# Nanobody edits against a BlaI/MecI/CopY family regulator

The target was a BlaI/MecI/CopY family transcriptional regulator from Angelakisella massiliensis.

Target sequence: MTIPKKKLSDSELEIMLAVWDAGRPITGSEILQQIRQKRTWALSTLMTVLTRLVEKGYLACDRSTRNNLYSPLVEEEEYKEEESRSFLHRMYGNSLPSLISCLYKSGAIGDKDLEELQDFLDQAQKEE

Starting nanobody, numbered sequentially along the chain: EVQLVESGGGLVQAGGSLRLSCVASGITIFKYMNAWYRQPPGNERDWVATIGKRKPNYADSVKGRFTVSRDNAKNTLYLQMNSLEPEDTATYYCWDALEVIWGQGTLVTVSS

The predicted pose of the binder on its target:
């Protein structure tokens, strides 16, 4: 799958996360209801951002029904894989320990997170 | 010309099974999201199932009874409907995200 060349802004990503979570085509009002759980959103702002996401190739919009239906053209896991790889490369020289150290020293993650990471590593070294 | 054509609907008794087909022409149906919707008599269209590159997703009312799938070689979307109940009676529509089009629908009637 080809990721569009234009990256997602923070607001665009917030909307895409809501669309991906739905797991089905979703209306603008349903999107608004989800994103308003976290912060204030004007409907006009949402519609502007949705238009940009369609133009960028991240969403399709079906206008043939009473309410517009939005669906993703880019899958969440594909986007996450590309952005995570790019970020790790650009900022940490592909060093995962450097990224983890940065987060731990800053307090963004703590000892419980490190325990979960260790559990993951233990399981990843076993056969499926 | 881009078209979606549903088939396989009909009259079936409760507890029975049907397999709906949706044949696409002029597009490659596998590339993006596809969905099945249904419109019960006198009601709005309801989402039934979605299939994309990841695992399919289903409405709670059909989970465990319906299975959506695709056959790329035949450019066909399927909905296997098992353990049918009278409340499954509806016109069933297929939908494609890339072309943003609907099929014409196929009627499923489930009798008691």
């Amino acid at each position: 799958m080809t990721i569009p060349k234009k990256k997602l802004s923070d607001s665009e990503l917030e909307i895409m996360l809501a669309v991906w979570d739905a797991g089905r085509p979703i209306t603008g009002s349903e999107i608004l209801q989800q994103i308003r759980q976290k912060r204030t959103w004007a409907l006009s702002t949402l519609m502007t951002v949705l238009t940009r996401l369609v133009e960028k190739g991240y969403l399709a919009c079906d206008r043939s029904t009473r309410n517009n239906l939005y669906s993703p053209l880019v899958e969440e896991e594909e986007y996450k894989e590309e952005e995570s790889r790019s970020f790790l490369h650009r900022m940490y020289g592909n060093s995962l320990p450097s990224l983890i150290s940065c987060l731990y020293k800053s307090g963004a993650i703590g000892d419980k997170d490190l325990e979960e990471l260790q559990d993951f590593l233990d399981q990843a070294q076993k056969e499926e | 010309e881009v078209q979606l054509v549903e088939s396989g609907g009909g009259l079936v008794q409760a507890g029975g099974s049907l397999r709906l087909s949706c044949v696409a022409s002029g597009i490659t149906i596998f590339k993006y999201m596809n969905a099945w919707y249904r419109q019960p008599p006198g009601n709005e269209r309801d989402w039934v199932a979605t299939i994309g590159k990841r695992k399919p997703n289903y409405a709670d009312s059909v989970k465990g009874r319906f299975t959506v799938s695709r056959d790329n070689a035949k450019n066909t979307l399927y909905l296997q409907m098992n353990s049918l109940e009278p409340e499954d009676t509806a016109t069933y529509y297929c939908w494609d995200a890339l072309e943003v089009i609907w099929g014409q629908g196929t009627l499923v009637t489930v009798s008691s």

All structures and outcomes were computed, not measured, with each effect inferred by comparing predicted interfaces.

## Arg54Asn/Trp95Asn

The starting nanobody was the initial template, the design to beat. Its CDR2 Arg54 lay against target Glu77, while CDR3 Trp95 contacted target Pro25 and Ser71 and hydrogen-bonded to Asp62. Predicted binding was far weaker, with no reliable pose. Asparagine probably could not replace tryptophan's broad ring, though either edit could have been responsible.

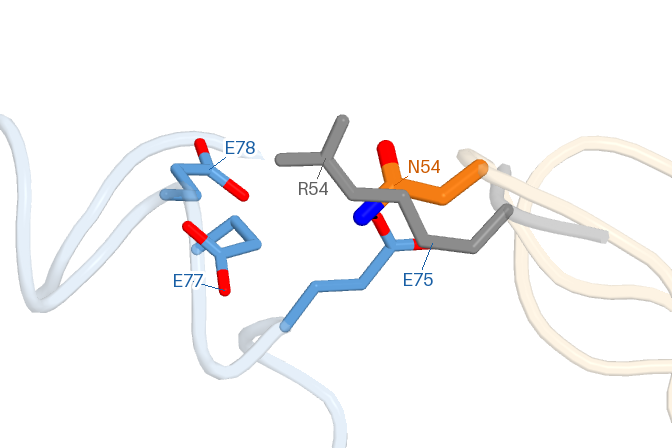
Arg54Asn near target Glu75, Glu77 and Glu78, with the old side chain gray, the new one orange and target residues blue. Dashes in these pictures mark polar contacts in a single prediction; the text follows the consensus of the predictions, so the two can differ.

## Thr50Val/Ala97Val

CDR2 Thr50 grazed target Gly23, Arg24 and Pro25, and CDR3 Ala97 brushed target Ala60 and Ser71. The calculation strongly disfavored this mutant and could not place it confidently. Losing threonine's hydroxyl or crowding position 97 may have mattered.

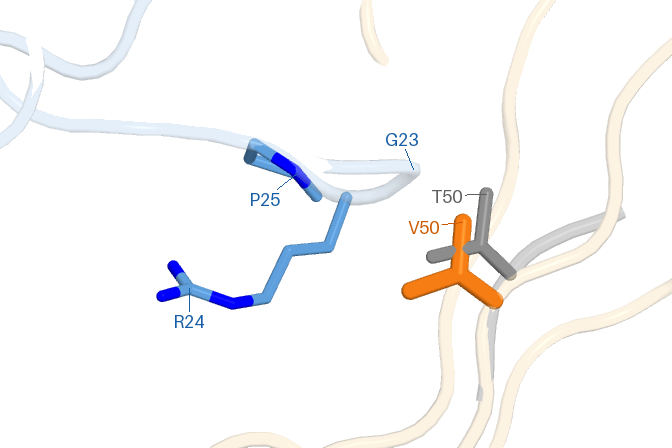
Thr50Val beside target Gly23, Arg24 and Pro25.

## Met33Arg/Val100Pro

CDR1 Met33 rested on target Arg24, Pro25 and Pro72, and CDR3 Val100 on target Asp62. The modelled interface improved, and this mutant became the template. Arg33 kept the Pro72 contact and formed a salt bridge with target Glu75. Pro100 met target Cys61 and Asp62, and framework Tyr37 gained contact with target Pro25. Charge pairing plausibly helped, although neither edit was tested alone.

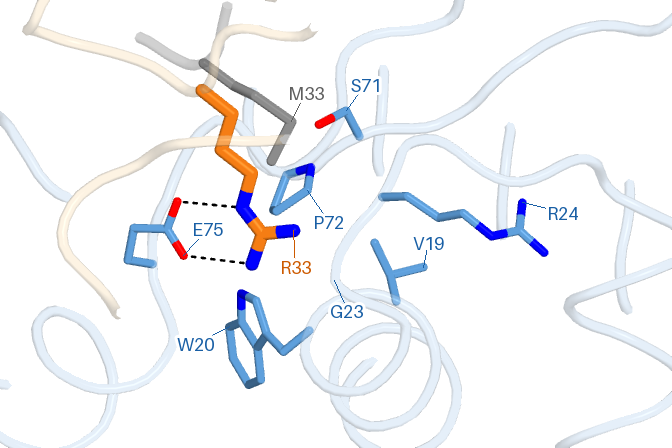
Met33Arg among target Trp20, Arg24, Pro72 and Glu75.

## Thr28Leu/Phe30Glu

Neither CDR1 residue had a lasting contact with the target. Predicted binding was weaker. The replacements made none either, but binder Trp95 lost its hydrogen bond to target Asp62, suggesting an indirect effect through loop shape.

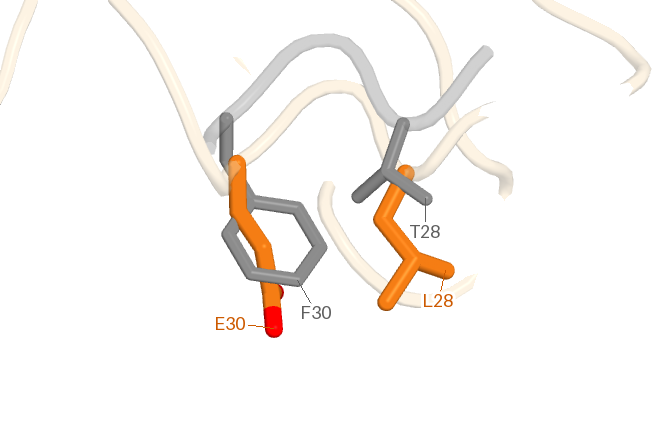
Thr28Leu/Phe30Glu, with no target residue close enough to draw.

## Asn57Arg/Leu98Ile

CDR2 Asn57 sat against target Gly23, while CDR3 Leu98 skimmed target Leu73. The modelled interface deteriorated sharply, leaving no dependable pose. Repulsion from target Arg24 or an awkward branch in CDR3 was conceivable, but the contacts offered no explanation.

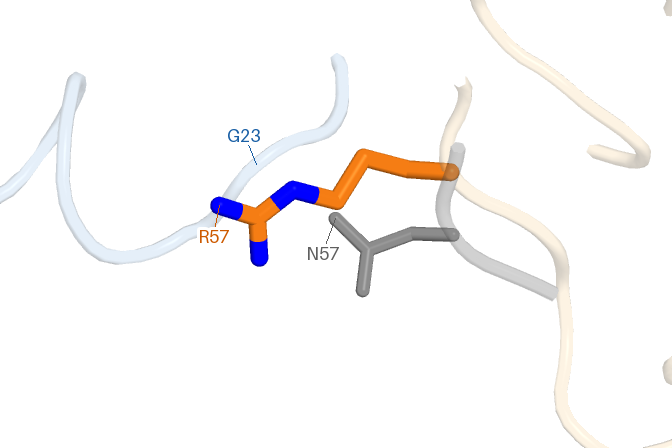
Asn57Arg next to target Gly23.

## Thr50Ile/Pro100Thr

Binder Thr50 lightly touched target Gly23, Arg24 and Pro25, and Pro100 contacted target Cys61 and Asp62. This pair was heavily disfavored by the calculation, and its placement was uncertain. As with valine, isoleucine removed the hydroxyl at position 50, a possible shared cause.

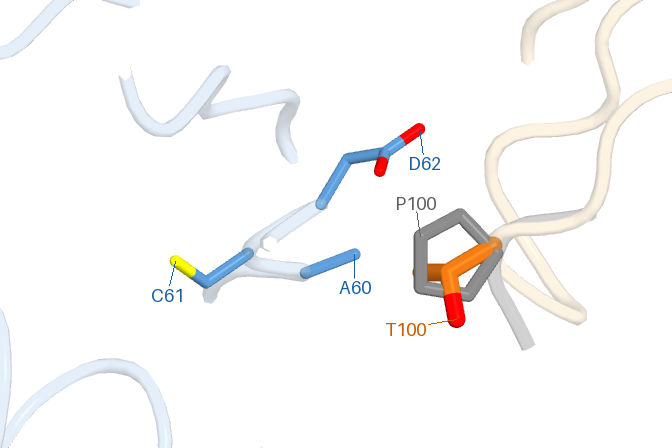
Pro100Thr, laid onto the earlier design's pose, near target Ala60, Cys61 and Asp62.

## Arg33Leu/Pro100Leu

Binder Arg33 lay on target Pro72 and paired with Glu75, while Pro100 met target Cys61 and Asp62. Predicted binding became much weaker, and no convincing complex emerged. Leucine could not form the salt bridge, but the starting methionine had managed without it, so side-chain shape at either position probably mattered too.

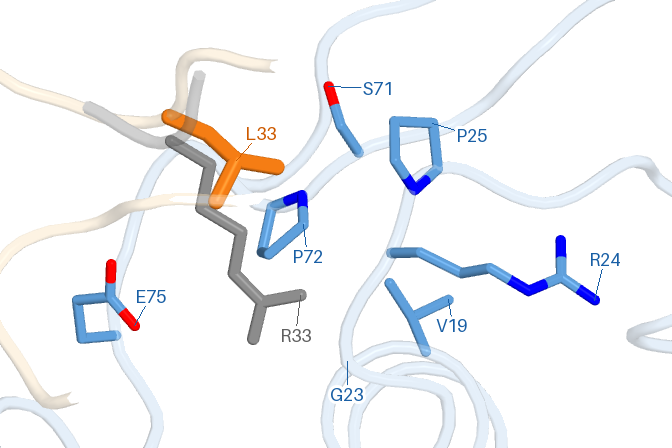
Arg33Leu near target Pro25, Pro72 and Glu75.

## Tyr32Gly/Ala97Ile

CDR1 Tyr32 leaned on target Leu73, and CDR3 Ala97 grazed target Ala60, Ser71 and Leu73. The modelled interface deteriorated badly, with no trustworthy pose. Glycine removed a packing ring, while isoleucine, like valine earlier, may have overfilled position 97.

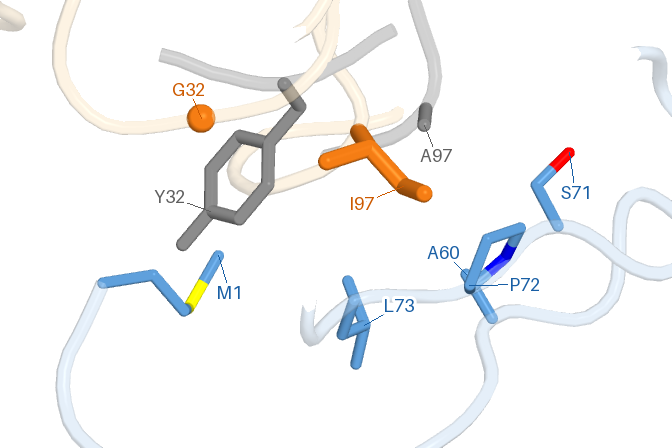
Tyr32Gly/Ala97Ile near target Ala60, Ser71, Pro72 and Leu73.

## Arg33Tyr/Pro100Asp

The template's Arg33 contacted target Pro72 and Glu75, and its Pro100 lay on target Cys61 and Asp62. The calculation strongly disfavored the mutant and settled on no pose. Tyrosine gave up the positive charge and might have fitted poorly, while aspartate probably faced repulsion from Asp62.

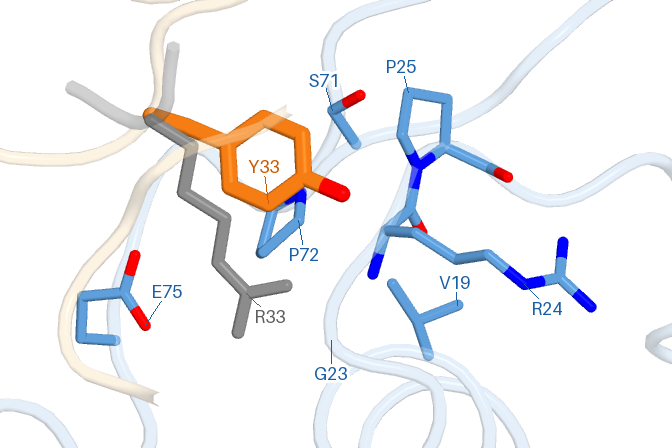
Arg33Tyr beside target Arg24, Pro72 and Glu75.

## Lys31Leu/Arg54Tyr

CDR1 Lys31 had no persistent target contact, and CDR2 Arg54 now only brushed target Glu76. Predicted binding was stronger, making this mutant the template. Leu31 stayed off the target, whereas Tyr54 packed against target Glu75 and Glu77. Its ring probably covered the glutamates' carbon stems, although a contribution from Leu31 could not be excluded.

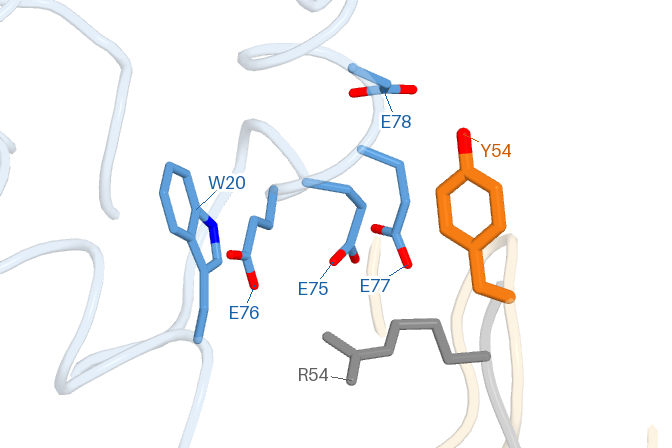
Arg54Tyr near target Trp20 and Glu75 through Glu78.

## Pro56Thr/Leu98Gly

In this template, neither CDR2 Pro56 nor CDR3 Leu98 consistently reached the target. The calculation favored the pair, and both edits were carried forward. Thr56 made no steady contact and Gly98 just grazed target Leu73, but binder Arg33 added packing against target Glu75, and Tyr54 reached target Glu78. Greater backbone freedom may have let the loops settle.

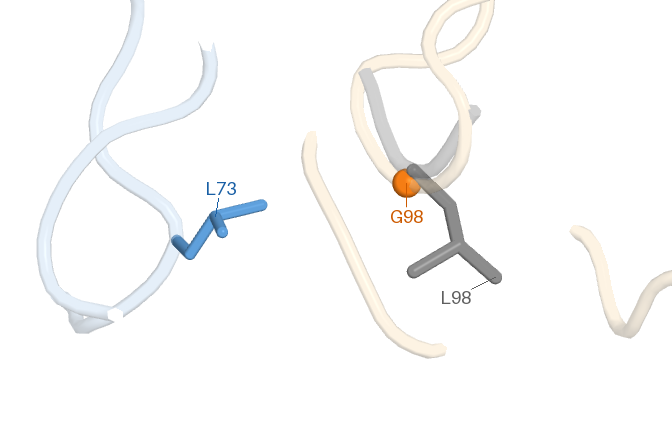
Leu98Gly near target Leu73.

## Gly98Ala/Pro100Ile

Binder Gly98 skimmed target Leu73, and Pro100 rested on target Asp62. Predicted binding was essentially unchanged, so the template stayed. Ala98 made the same faint contact, while Ile100 spread across target Ala60, Cys61 and Asp62. The wider coverage brought no evident net benefit.

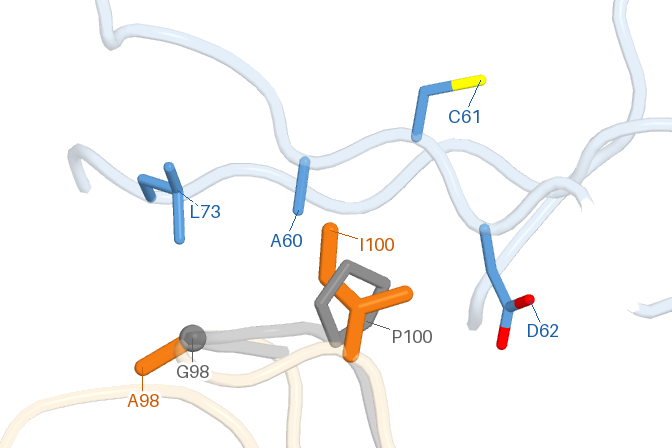
Gly98Ala/Pro100Ile beside target Ala60, Cys61, Asp62 and Leu73.

## Asn57Trp/Pro100Val

Binder Asn57 contacted target Gly23, and Pro100 contacted target Asp62. The modelled interface held about level, and the template was retained. Both replacements kept those partners, and binder Arg33 gained a hydrogen bond to the Gly23 backbone. Position 57 apparently had room for bulk, and proline was not essential at 100.

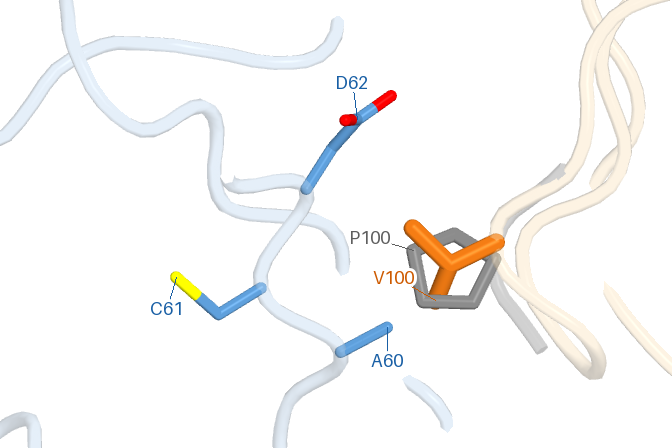
Pro100Val near target Ala60, Cys61 and Asp62.

## Arg33Ser/Asn57Gly

Binder Arg33 lay along target Pro72 and Glu75, forming the salt bridge, while Asn57 met target Gly23. Predicted binding was far weaker. Ser33 scarcely reached Pro72, Gly57 lost contact, and binder Thr50 lost a hydrogen bond to the Gly23 backbone. New backbone hydrogen bonds between binder Lys53 and Tyr54 and target Glu75 did not compensate. The shortened side chains probably left this patch underfilled.

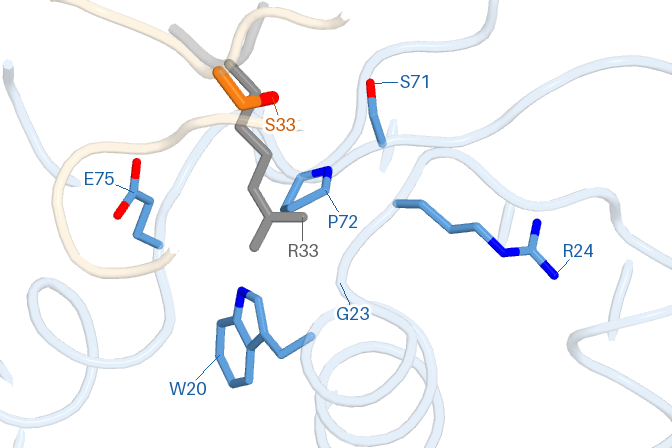
Arg33Ser near target Gly23, Pro72 and Glu75.

## Tyr32His/Tyr54Phe

Binder Tyr32 packed against target Leu73, and Tyr54 against target Glu75, Glu77 and Glu78. The calculation showed no real preference, leaving the template in place. Both new rings preserved these contacts, suggesting that flat surfaces mattered more than the hydroxyls.

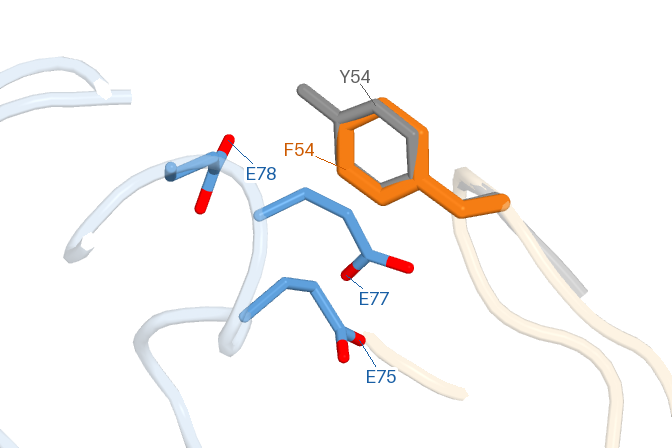
Tyr54Phe against target Glu75, Glu77 and Glu78.

## Gly52Ile/Gly98Phe

CDR2 Gly52 just touched target Glu75, as CDR3 Gly98 did target Leu73. The modelled interface deteriorated severely, and no pose was credible. Crowding was plausible, perhaps more so at 52, since position 98 had once accommodated leucine.

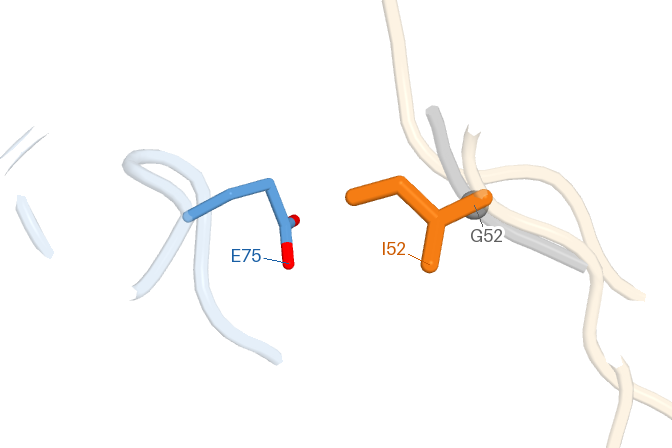
Gly52Ile near target Glu75.

## The resulting design

The best design combined Met33Arg/Val100Pro, Lys31Leu/Arg54Tyr and Pro56Thr/Leu98Gly. Its predicted binding was far stronger than the starting nanobody's, and its interface was modelled with confidence.

Final sequence: EVQLVESGGGLVQAGGSLRLSCVASGITIFLYRNAWYRQPPGNERDWVATIGKYKTNYADSVKGRFTVSRDNAKNTLYLQMNSLEPEDTATYYCWDAGEPIWGQGTLVTVSS

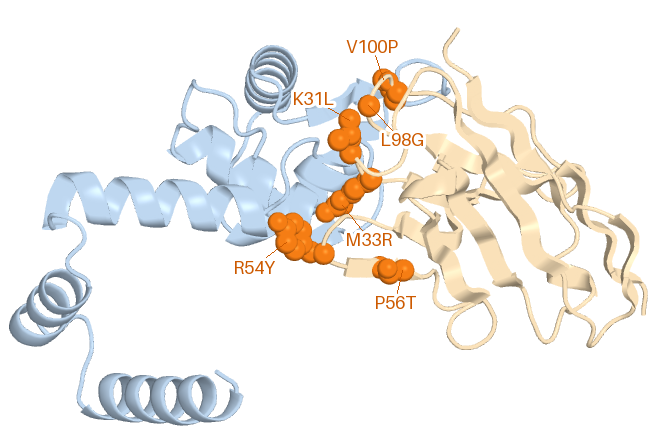
The final complex, with the target pale blue, the binder pale orange and side chains that differ from the start as orange spheres.

## What this target wants

The predictions favored a long, positive side chain at binder position 33, spanning target Pro72 and Glu75. They also favored an aromatic ring at 54 over target Glu75, Glu77 and Glu78, with binder Lys53 pairing with Glu78. Against target Leu73, either tyrosine or histidine served at 32. Proline, valine or isoleucine suited position 100 beside target Asp62.

Binder Trp95 and Trp102 hydrogen-bonded to target Asp62, with Trp102 also reaching Ser64 and Thr65. Around the target's Gly23–Pro25 loop, binder Thr50 bonded to the backbone while Tyr37, Trp47, Asn57 and Trp95 supplied packing. Of these residues, Tyr37, Trp47 and Trp102 were never varied.

The calculations disfavored mutants that replaced binder Arg33, Thr50 or Trp95, enlarged Gly52 or Ala97, stripped the side chain from 32 or 57, or put arginine at 57 or aspartate at 100. Because every edit had a partner, these cautions remained inferences. Residues off the interface also deserved care, since editing them shifted predicted binding in both directions.